# Mutating a nanobody against a phage portal protein

Target, phage portal protein: MIQVYEYNHQNELVRPIEVFERDEEGNYVIPDQCTTIAPPNNPSFYKAAFDVEKQQWYESATQEYIDSLKPAPLPLSDIELLKKQNALLSKQLTQLLAMQTGGTLE

Starting nanobody, numbered sequentially like the target: QVQLVESGGGLVQAGGSLRLSCAASRSDYRINYVGWYRQAPGKQRELVADILEDGETRYADSVKGRFTIARDNAKNTAYLQMNSLKPEDTAVYYCNALWGYYSTPFLWGQGTQVTVSS

Modelled complex:
Amino acid sequence: MIQVYEYNHQNELVRPIEVFERDEEGNYVIPDQCTTIAPPNNPSFYKAAFDVEKQQWYESATQEYIDSLKPAPLPLSDIELLKKQNALLSKQLTQLLAMQTGGTLE
Amino acid sequence: QVQLVESGGGLVQAGGSLRLSCAASRSDYRINYVGWYRQAPGKQRELVADILEDGETRYADSVKGRFTIARDNAKNTAYLQMNSLKPEDTAVYYCNALWGYYSTPFLWGQGTQVTVSS
């Protein structure tokens, strides 16, 4: 078995394919629009595309695409929320104490 | 390093349901492709279901109508809802994923055992 990499009509990486089938000469039968060349992983691309003439992957991401990849912030857990609330209260207490002592001491 | 963590496997009676989860170890990554695969003892690994970046889904004939794949981009998690389970669904289930920040060579999870008793 070998793993190959499928690309779409825009030459963009789509998914892996495991190839088990061999021809009568023992060579793996590589599907159309697949390559045995792995996308690089150090550094990797945001949106890998395959240049069929050069037989190499390249970065096809626009800045807009890269910006869209960031997930929405996850909801804070109860513990994380309490920690943020405690930090805010501590800051407010320090500010109040500084006002009472007439100091800008920190 | 990004890692995949499968969960939700276990022992269930025939006709029961399980929901498998596949989560990335980093919350700042978006999953673009997820495939659920399974391997029973002595058999080749087979595709069960996958979901592409655009949301297109595919299912193995043996699971159509019983299994549903879904993706939650906000949680960077993919799910496989398995209903009407049969003894022949007994296997180790693996997820395989591609993340948008890194076009890494489609990482595999360690697998989660699903056992369906008659």
């Amino acid at each position: 078995m070998i793993q190959v990499y499928e690309y779409n009509h825009q030459n963009e990486l789509v998914r892996p394919i495991e190839v088990f089938e061999r021809d009568e000469e023992g060579n793996y039968v590589i599907p159309d629009q697949c390559t045995t060349i792995a996308p690089p992983n150090n550094p990797s691309f945001y949106k890998a595309a395959f240049d069929v003439e050069k037989q190499q992957w390249y970065e096809s991401a626009t800045q807009e695409y890269i910006d869209s990849l960031k997930p929405a912030p996850l909801p804070l857990s109860d513990i994380e929320l309490l920690k943020k609330q405690n930090a805010l209260l501590s800051k407010q207490l320090t500010q109040l104490l500084a006002m009472q002592t007439g100091g800008t001491l920190e | 390093q990004v890692q995949l963590v499968e969960s939700g496997g276990g022992l269930v009676q025939a006709g029961g349901s399980l929901r498998l989860s596949c989560a990335a170890s980093r919350s700042d990554y978006r999953i673009n492709y997820v495939g659920w695969y399974r391997q029973a003892p002595g058999k080749q690994r087979e595709l069960v279901a996958d979901i592409l970046e655009d949301g297109e889904t595919r299912y193995a004939d043996s699971v159509k109508g019983r299994f549903t794949i879904a993706r939650d981009n906000a949680k960077n998690t993919a799910y496989l809802q398995m209903n009407s389970l049969k003894p022949e669904d007994t296997a180790v289930y693996y997820c395989n994923a591609l993340w948008g920040y890194y076009s890494t060579p489609f990482l595999w999870g360690q697998g989660t055992q699903v056992t369906v008793s008659s």

All structures here were predicted, and every judgment of binding was computed from them rather than measured.

## 1. Asn96 and Tyr102

Here serine in place of Asn96, with glutamate in place of Tyr102, kept predicted binding steady. Asn96 had only grazed target Pro16, and serine made no lasting contact. Glutamate brushed target Ser44 just as tyrosine had. Binder Pro105 lost its packing on target Asn41, apparently at little cost. The starting design remained the template, the best design so far.

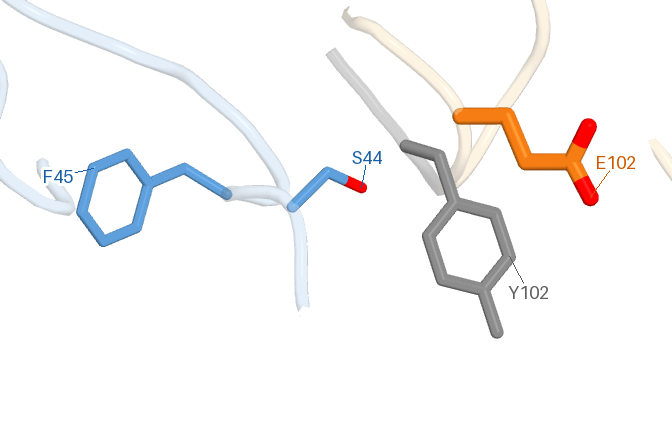
Glutamate in place of Tyr102 near target Ser44 and Phe45, with the old side chain gray, the new one orange and target residues blue. Throughout, dashed lines are the polar contacts of just the one model drawn; some don't hold up in repeat predictions, and the text doesn't count them.

## 2. Asn96 and Thr104

Under arginine in place of Asn96 and glutamine in place of Thr104, predicted affinity went up. The longer arginine packed against target Pro16 and hydrogen-bonded to target Gln3, while position 104 lost its faint touch on target Asn41. The pose shifted, and binder Arg45 lost its salt bridge to target Glu18. Arginine's reach was a plausible source of the gain, though it was not tested alone. Both mutations entered the template.

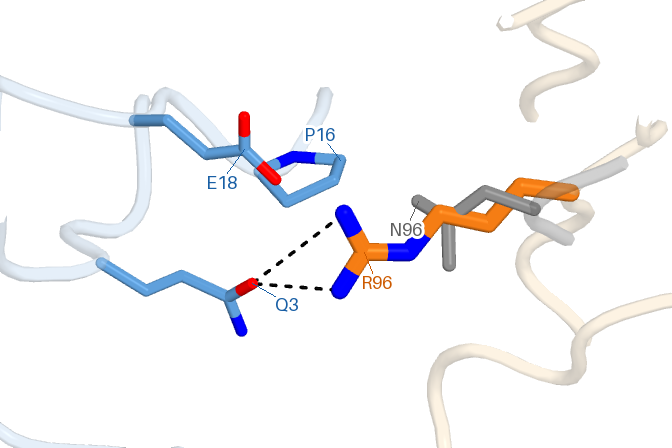
Arginine in place of Asn96, with target Gln3, Pro16 and Glu18.

## 3. Tyr33 and Tyr102

Against the template, leucine in place of Tyr33 with threonine in place of Tyr102 lost heavily on predicted binding. No reliable pose emerged, and both were discarded. Tyr33 had packed on target Arg15 and Pro16, partners well suited to a flat aromatic ring. Tyr102 had hydrogen-bonded to target Ser44 through its backbone, which threonine could also offer, so suspicion fell more on position 33.

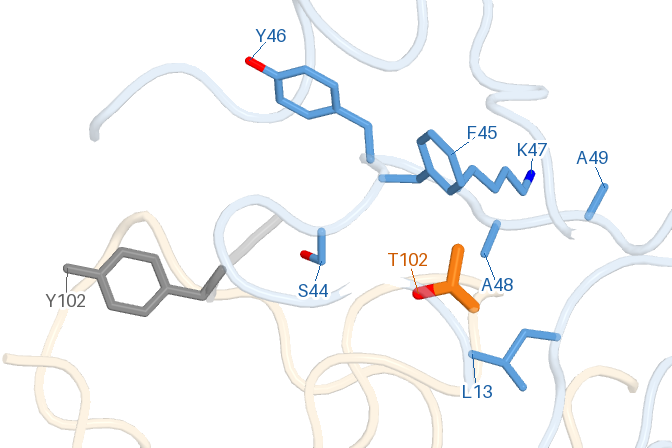
Threonine in place of Tyr102, overlaid on the template's pose near target Ser44, Phe45 and Tyr46.

## 4. Pro105

Given lysine in place of Pro105, the binder was predicted to bind no differently. Proline had packed on target Asn41, whereas lysine only skimmed that loop. In a shifted pose, binder Ser103 and Gln104 gained hydrogen bonds to target Ser44 and Phe45, but binder Asp50 lost its salt bridge to target Arg15. Gains and losses may have cancelled, and the template stood.

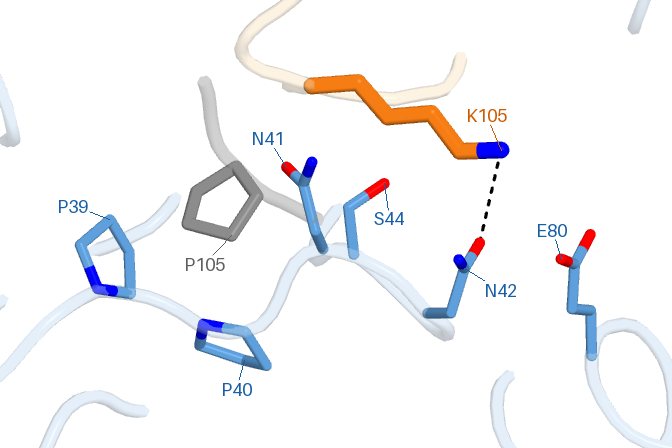
Lysine in place of Pro105, with target Asn41, Asn42 and Ser44.

## 5. Gly100 and Ser103

Following tryptophan in place of Gly100 and glycine in place of Ser103, the target was predicted to be bound about as well as before. The pose moved, and the large indole packed on target Lys47 and Tyr65, where Gly100 had merely skirted target residues 44 to 46. Position 103 gave up its packing on target Asn42. Neither mutation was kept.

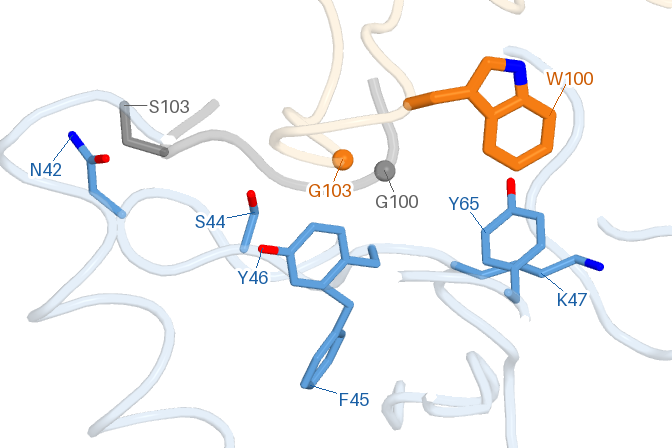
Tryptophan in place of Gly100 and glycine in place of Ser103, with target Asn42, Lys47 and Tyr65.

## 6. Gly100 and Ser103

Here tyrosine in place of Gly100, again with glycine in place of Ser103, left predicted binding level. The new ring lay against target Tyr46, while Gly103 traded packing on target Asn42 for a slight touch on Asn41. Position 100 evidently had room for either aromatic, but the template was unchanged.

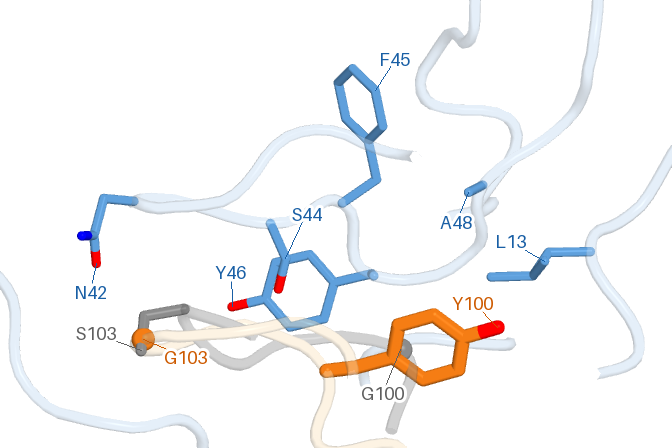
Tyrosine in place of Gly100 and glycine in place of Ser103, with target Asn42 and Tyr46.

## 7. Arg96 and Ser103

Under tyrosine in place of Arg96 and valine in place of Ser103, predicted affinity fell sharply. The model found no trustworthy pose, and the pair was dropped. A rigid ring may have been unable to reproduce arginine's contacts with target Gln3 and Pro16. Alternatively, branched valine may have crowded the loop where serine had packed on target Asn42.

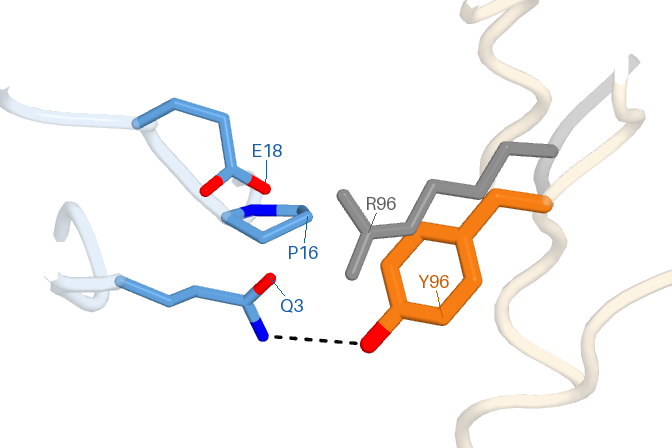
Tyrosine in place of Arg96, with target Gln3, Pro16 and Glu18.

## 8. Asp50 and Arg58

Against the template, tyrosine in place of Asp50 with glutamate in place of Arg58 lost badly on predicted binding. It gave no dependable pose and was set aside. Asp50 had formed a salt bridge with target Arg15. Arg58 had packed on that same arginine despite their like charges, and had paired with target Glu6. Glutamate might have suited Arg15, but the mutations removed two salt bridges and risked repelling Glu6.

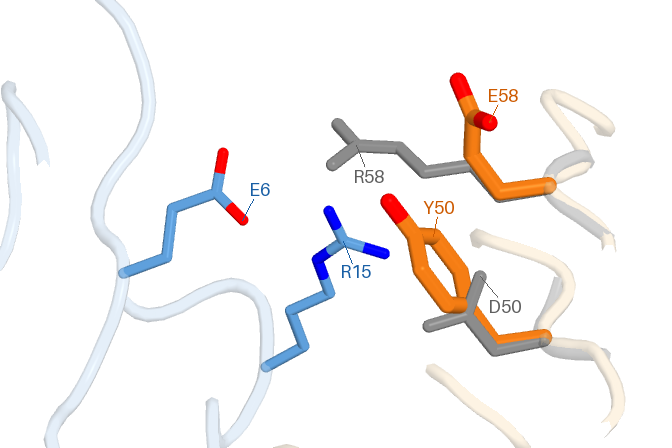
Tyrosine in place of Asp50 and glutamate in place of Arg58, overlaid on the template's pose with target Glu6 and Arg15.

## 9. Ser27 and Ser103

With glycine in place of both Ser27 and Ser103, the binder was expected to bind much as before. Position 27 had no persistent target contact in either form. Gly103 again lost the packing on target Asn42, suggesting that this contact was dispensable. The template kept both serines.

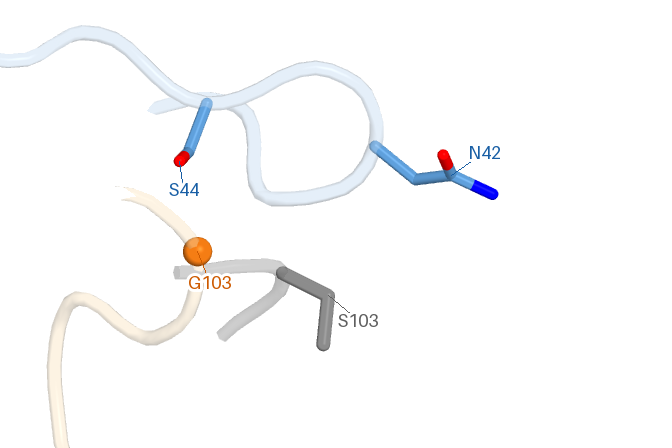
Glycine in place of Ser103, with target Asn42 and Ser44.

## 10. Asp50 and Ser103

Following glycine in place of Asp50 and alanine in place of Ser103, predicted binding was far worse than the template's. The complex could not be placed with confidence, and neither was retained. Since position 103 had tolerated glycine, losing the carboxylate facing target Arg15 seemed the likelier cause. Yet that salt bridge had vanished without a net penalty in trial 4, so Asp50 may also have supported the binder's local structure.

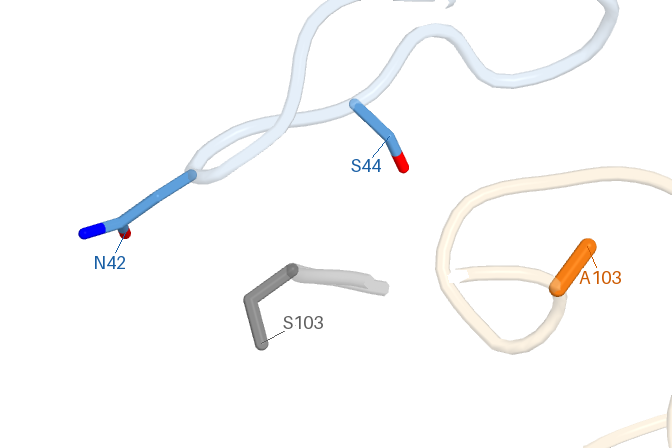
Alanine in place of Ser103, overlaid on the template's pose with target Asn42 and Ser44.

## 11. Tyr33 and Tyr101

Here leucine in place of Tyr33, with tryptophan in place of Tyr101, lowered predicted binding greatly. No credible pose remained, and both were rejected. Tryptophan might have been too bulky where Tyr101 had packed on target Tyr46. However, leucine at 33 had now accompanied two collapses, strengthening the inference that target Arg15 and Pro16 favored the tyrosine ring.

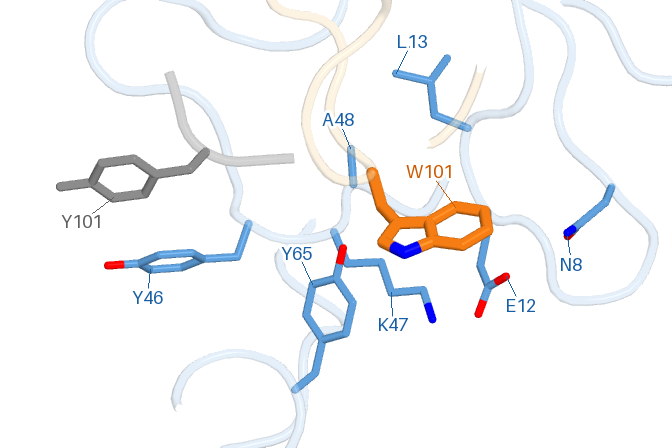
Tryptophan in place of Tyr101, overlaid on the template's pose near target Leu13, Tyr46 and Lys47.

## 12. Gly100

Under tyrosine in place of Gly100 alone, predicted affinity held steady. Where glycine had hardly touched the target, tyrosine packed on target Tyr46 and Leu69 and hydrogen-bonded to target Tyr65. These attractive-looking contacts did not explain the tie, and the template kept its glycine.

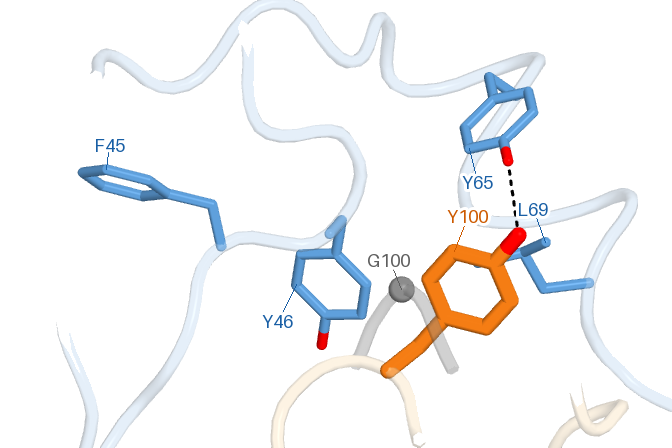
Tyrosine in place of Gly100, with target Tyr46, Tyr65 and Leu69.

## 13. Ser27 and Leu52

Against the template, leucine in place of Ser27 with valine in place of Leu52 won on predicted binding. Leu27 only grazed target Pro71. Valine kept leucine's packing on target Val14 and added Arg15, while binder Glu56 gained a salt bridge to that arginine. A shorter hydrophobic side chain may have let CDR2, the second binding loop, settle closer, although neither mutation was isolated. Both were carried forward.

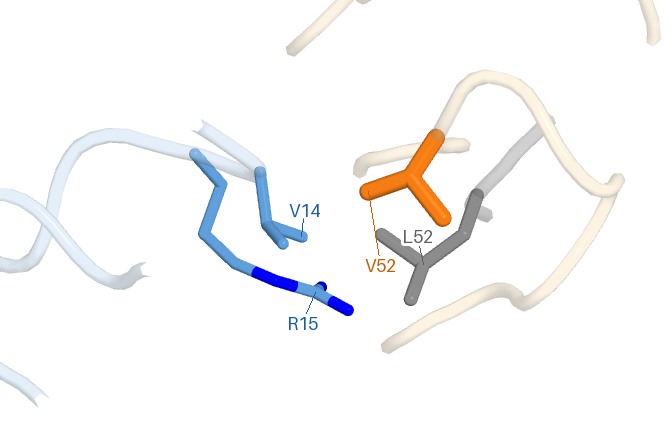
Valine in place of Leu52, with target Val14 and Arg15.

## 14. Val52 and Glu53

Given glutamate in place of Val52 and tryptophan in place of Glu53, the binder was predicted to bind far worse. It had no convincing pose and went no further. Glutamate put a charge where valine had packed on target Val14 and Arg15. Tryptophan removed Glu53's salt bridge to target Lys47 and the carboxylate that had hydrogen-bonded to target Tyr65. Either could have accounted for the loss.

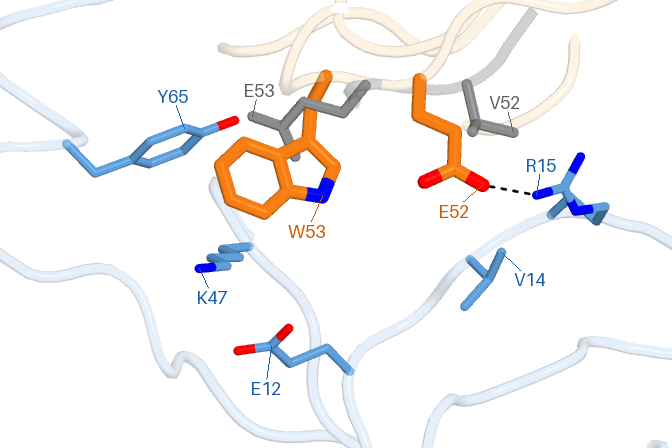
Glutamate in place of Val52 and tryptophan in place of Glu53, with target Val14, Arg15, Lys47 and Tyr65.

## 15. Asp28 and Tyr101

Following serine in place of Asp28 and asparagine in place of Tyr101, predicted binding roughly matched the template's. Position 28 stayed marginal, near target Pro71. Asparagine still packed on target Tyr46 and added a hydrogen bond to it, so a ring seemed unnecessary at 101. Neither was adopted.

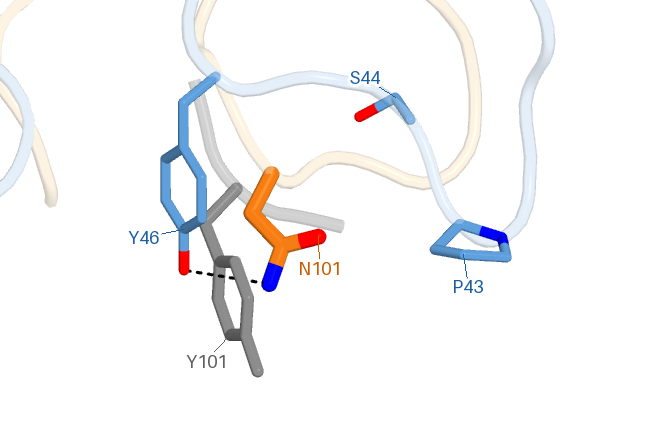
Asparagine in place of Tyr101, with target Pro43, Ser44 and Tyr46.

## 16. Tyr102

Here proline in place of Tyr102 left predicted binding essentially unchanged. Both residues made only slight contact with target Ser44. Binder Tyr37 gained packing on target Glu18, while binder Tyr29 left target Leu69 and Lys70. As with glutamate earlier, position 102 appeared permissive, and the template stayed as it was.

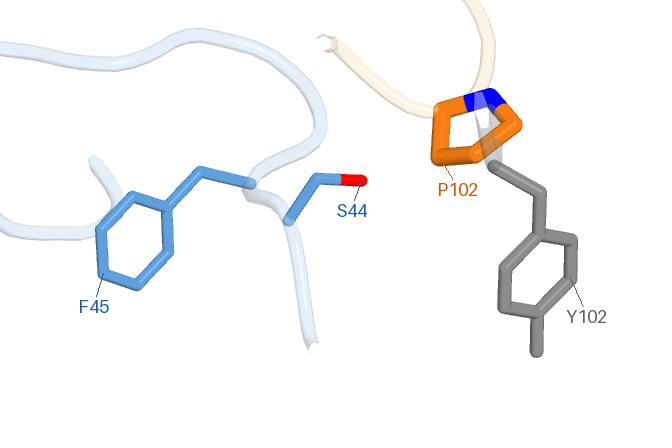
Proline in place of Tyr102 near target Ser44 and Phe45, with the old binder overlaid on the new pose.

## 17. Leu98

Under glutamine in place of Leu98, predicted affinity rose. Both side chains barely reached target Leu13, so the local contact did not explain the gain. The pose shifted: binder Gln44 packed on target Phe20, binder Arg45 regained target Glu18, and binder Tyr101 met target Leu69. Binder Tyr29 lost its packing on target Leu69 and Lys70, and binder Asn32 its hydrogen bond to target Tyr65. Glutamine probably acted by reseating the binder, and it was kept.

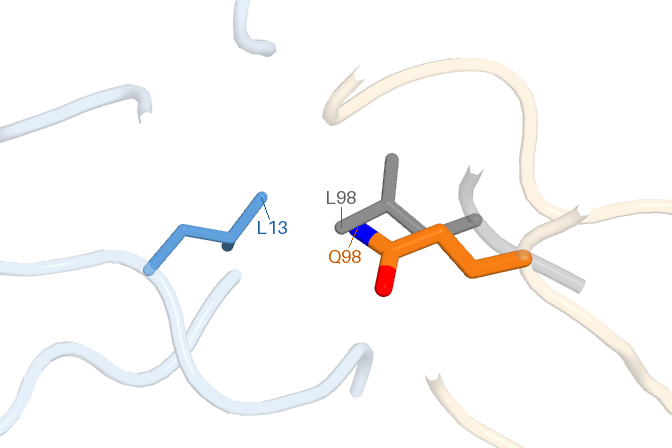
Glutamine in place of Leu98, with target Leu13.

## What the predictions favored

The best design overall came from trial 17: QVQLVESGGGLVQAGGSLRLSCAASRLDYRINYVGWYRQAPGKQRELVADIVEDGETRYADSVKGRFTIARDNAKNTAYLQMNSLKPEDTAVYYCRAQWGYYSQPFLWGQGTQVTVSS

It carried Leu27, Val52, Arg96, Gln98 and Gln104. Its predicted binding was far better than the start's, with a moderately confident interface.

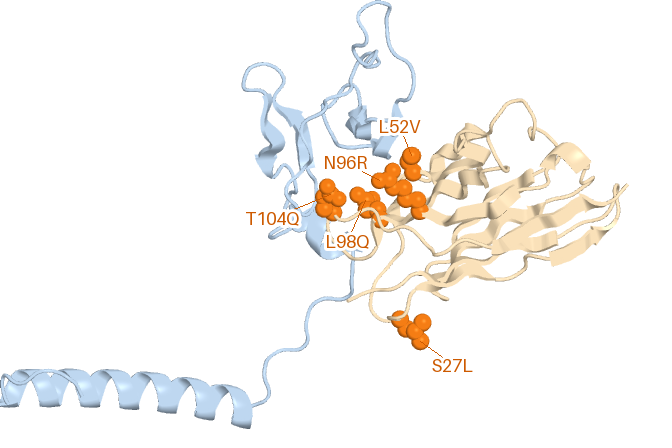
The final complex, with the target pale blue, the binder pale orange and side chains that differ from the start as orange spheres.

The predictions favored a binder built around target Val14, Arg15 and Pro16. That meant an aromatic ring at binder position 33, an acid at 50 facing Arg15, a compact hydrophobic residue at 52, and a long hydrogen-bond donor at 96 reaching target Gln3. Around this core, binder Glu53 paired with target Lys47, Arg45 paired with target Glu18, and Phe106 covered target Tyr5, Leu13 and Pro16. Binder Ser103 and Gln104 hydrogen-bonded to the target's backbone between Pro39 and Ala48, although glycine was tolerated at 103. Polar glutamine was preferred to leucine at binder position 98.

Extra bulk at binder position 100 and substitutions at 102 or 105 brought no predicted gain. The changes to avoid were removing the ring at 33, the acids at 50 and 53 or the arginines at 58 and 96, and putting a charge at 52. Each of those warnings came from paired mutations, so individual blame remained an inference.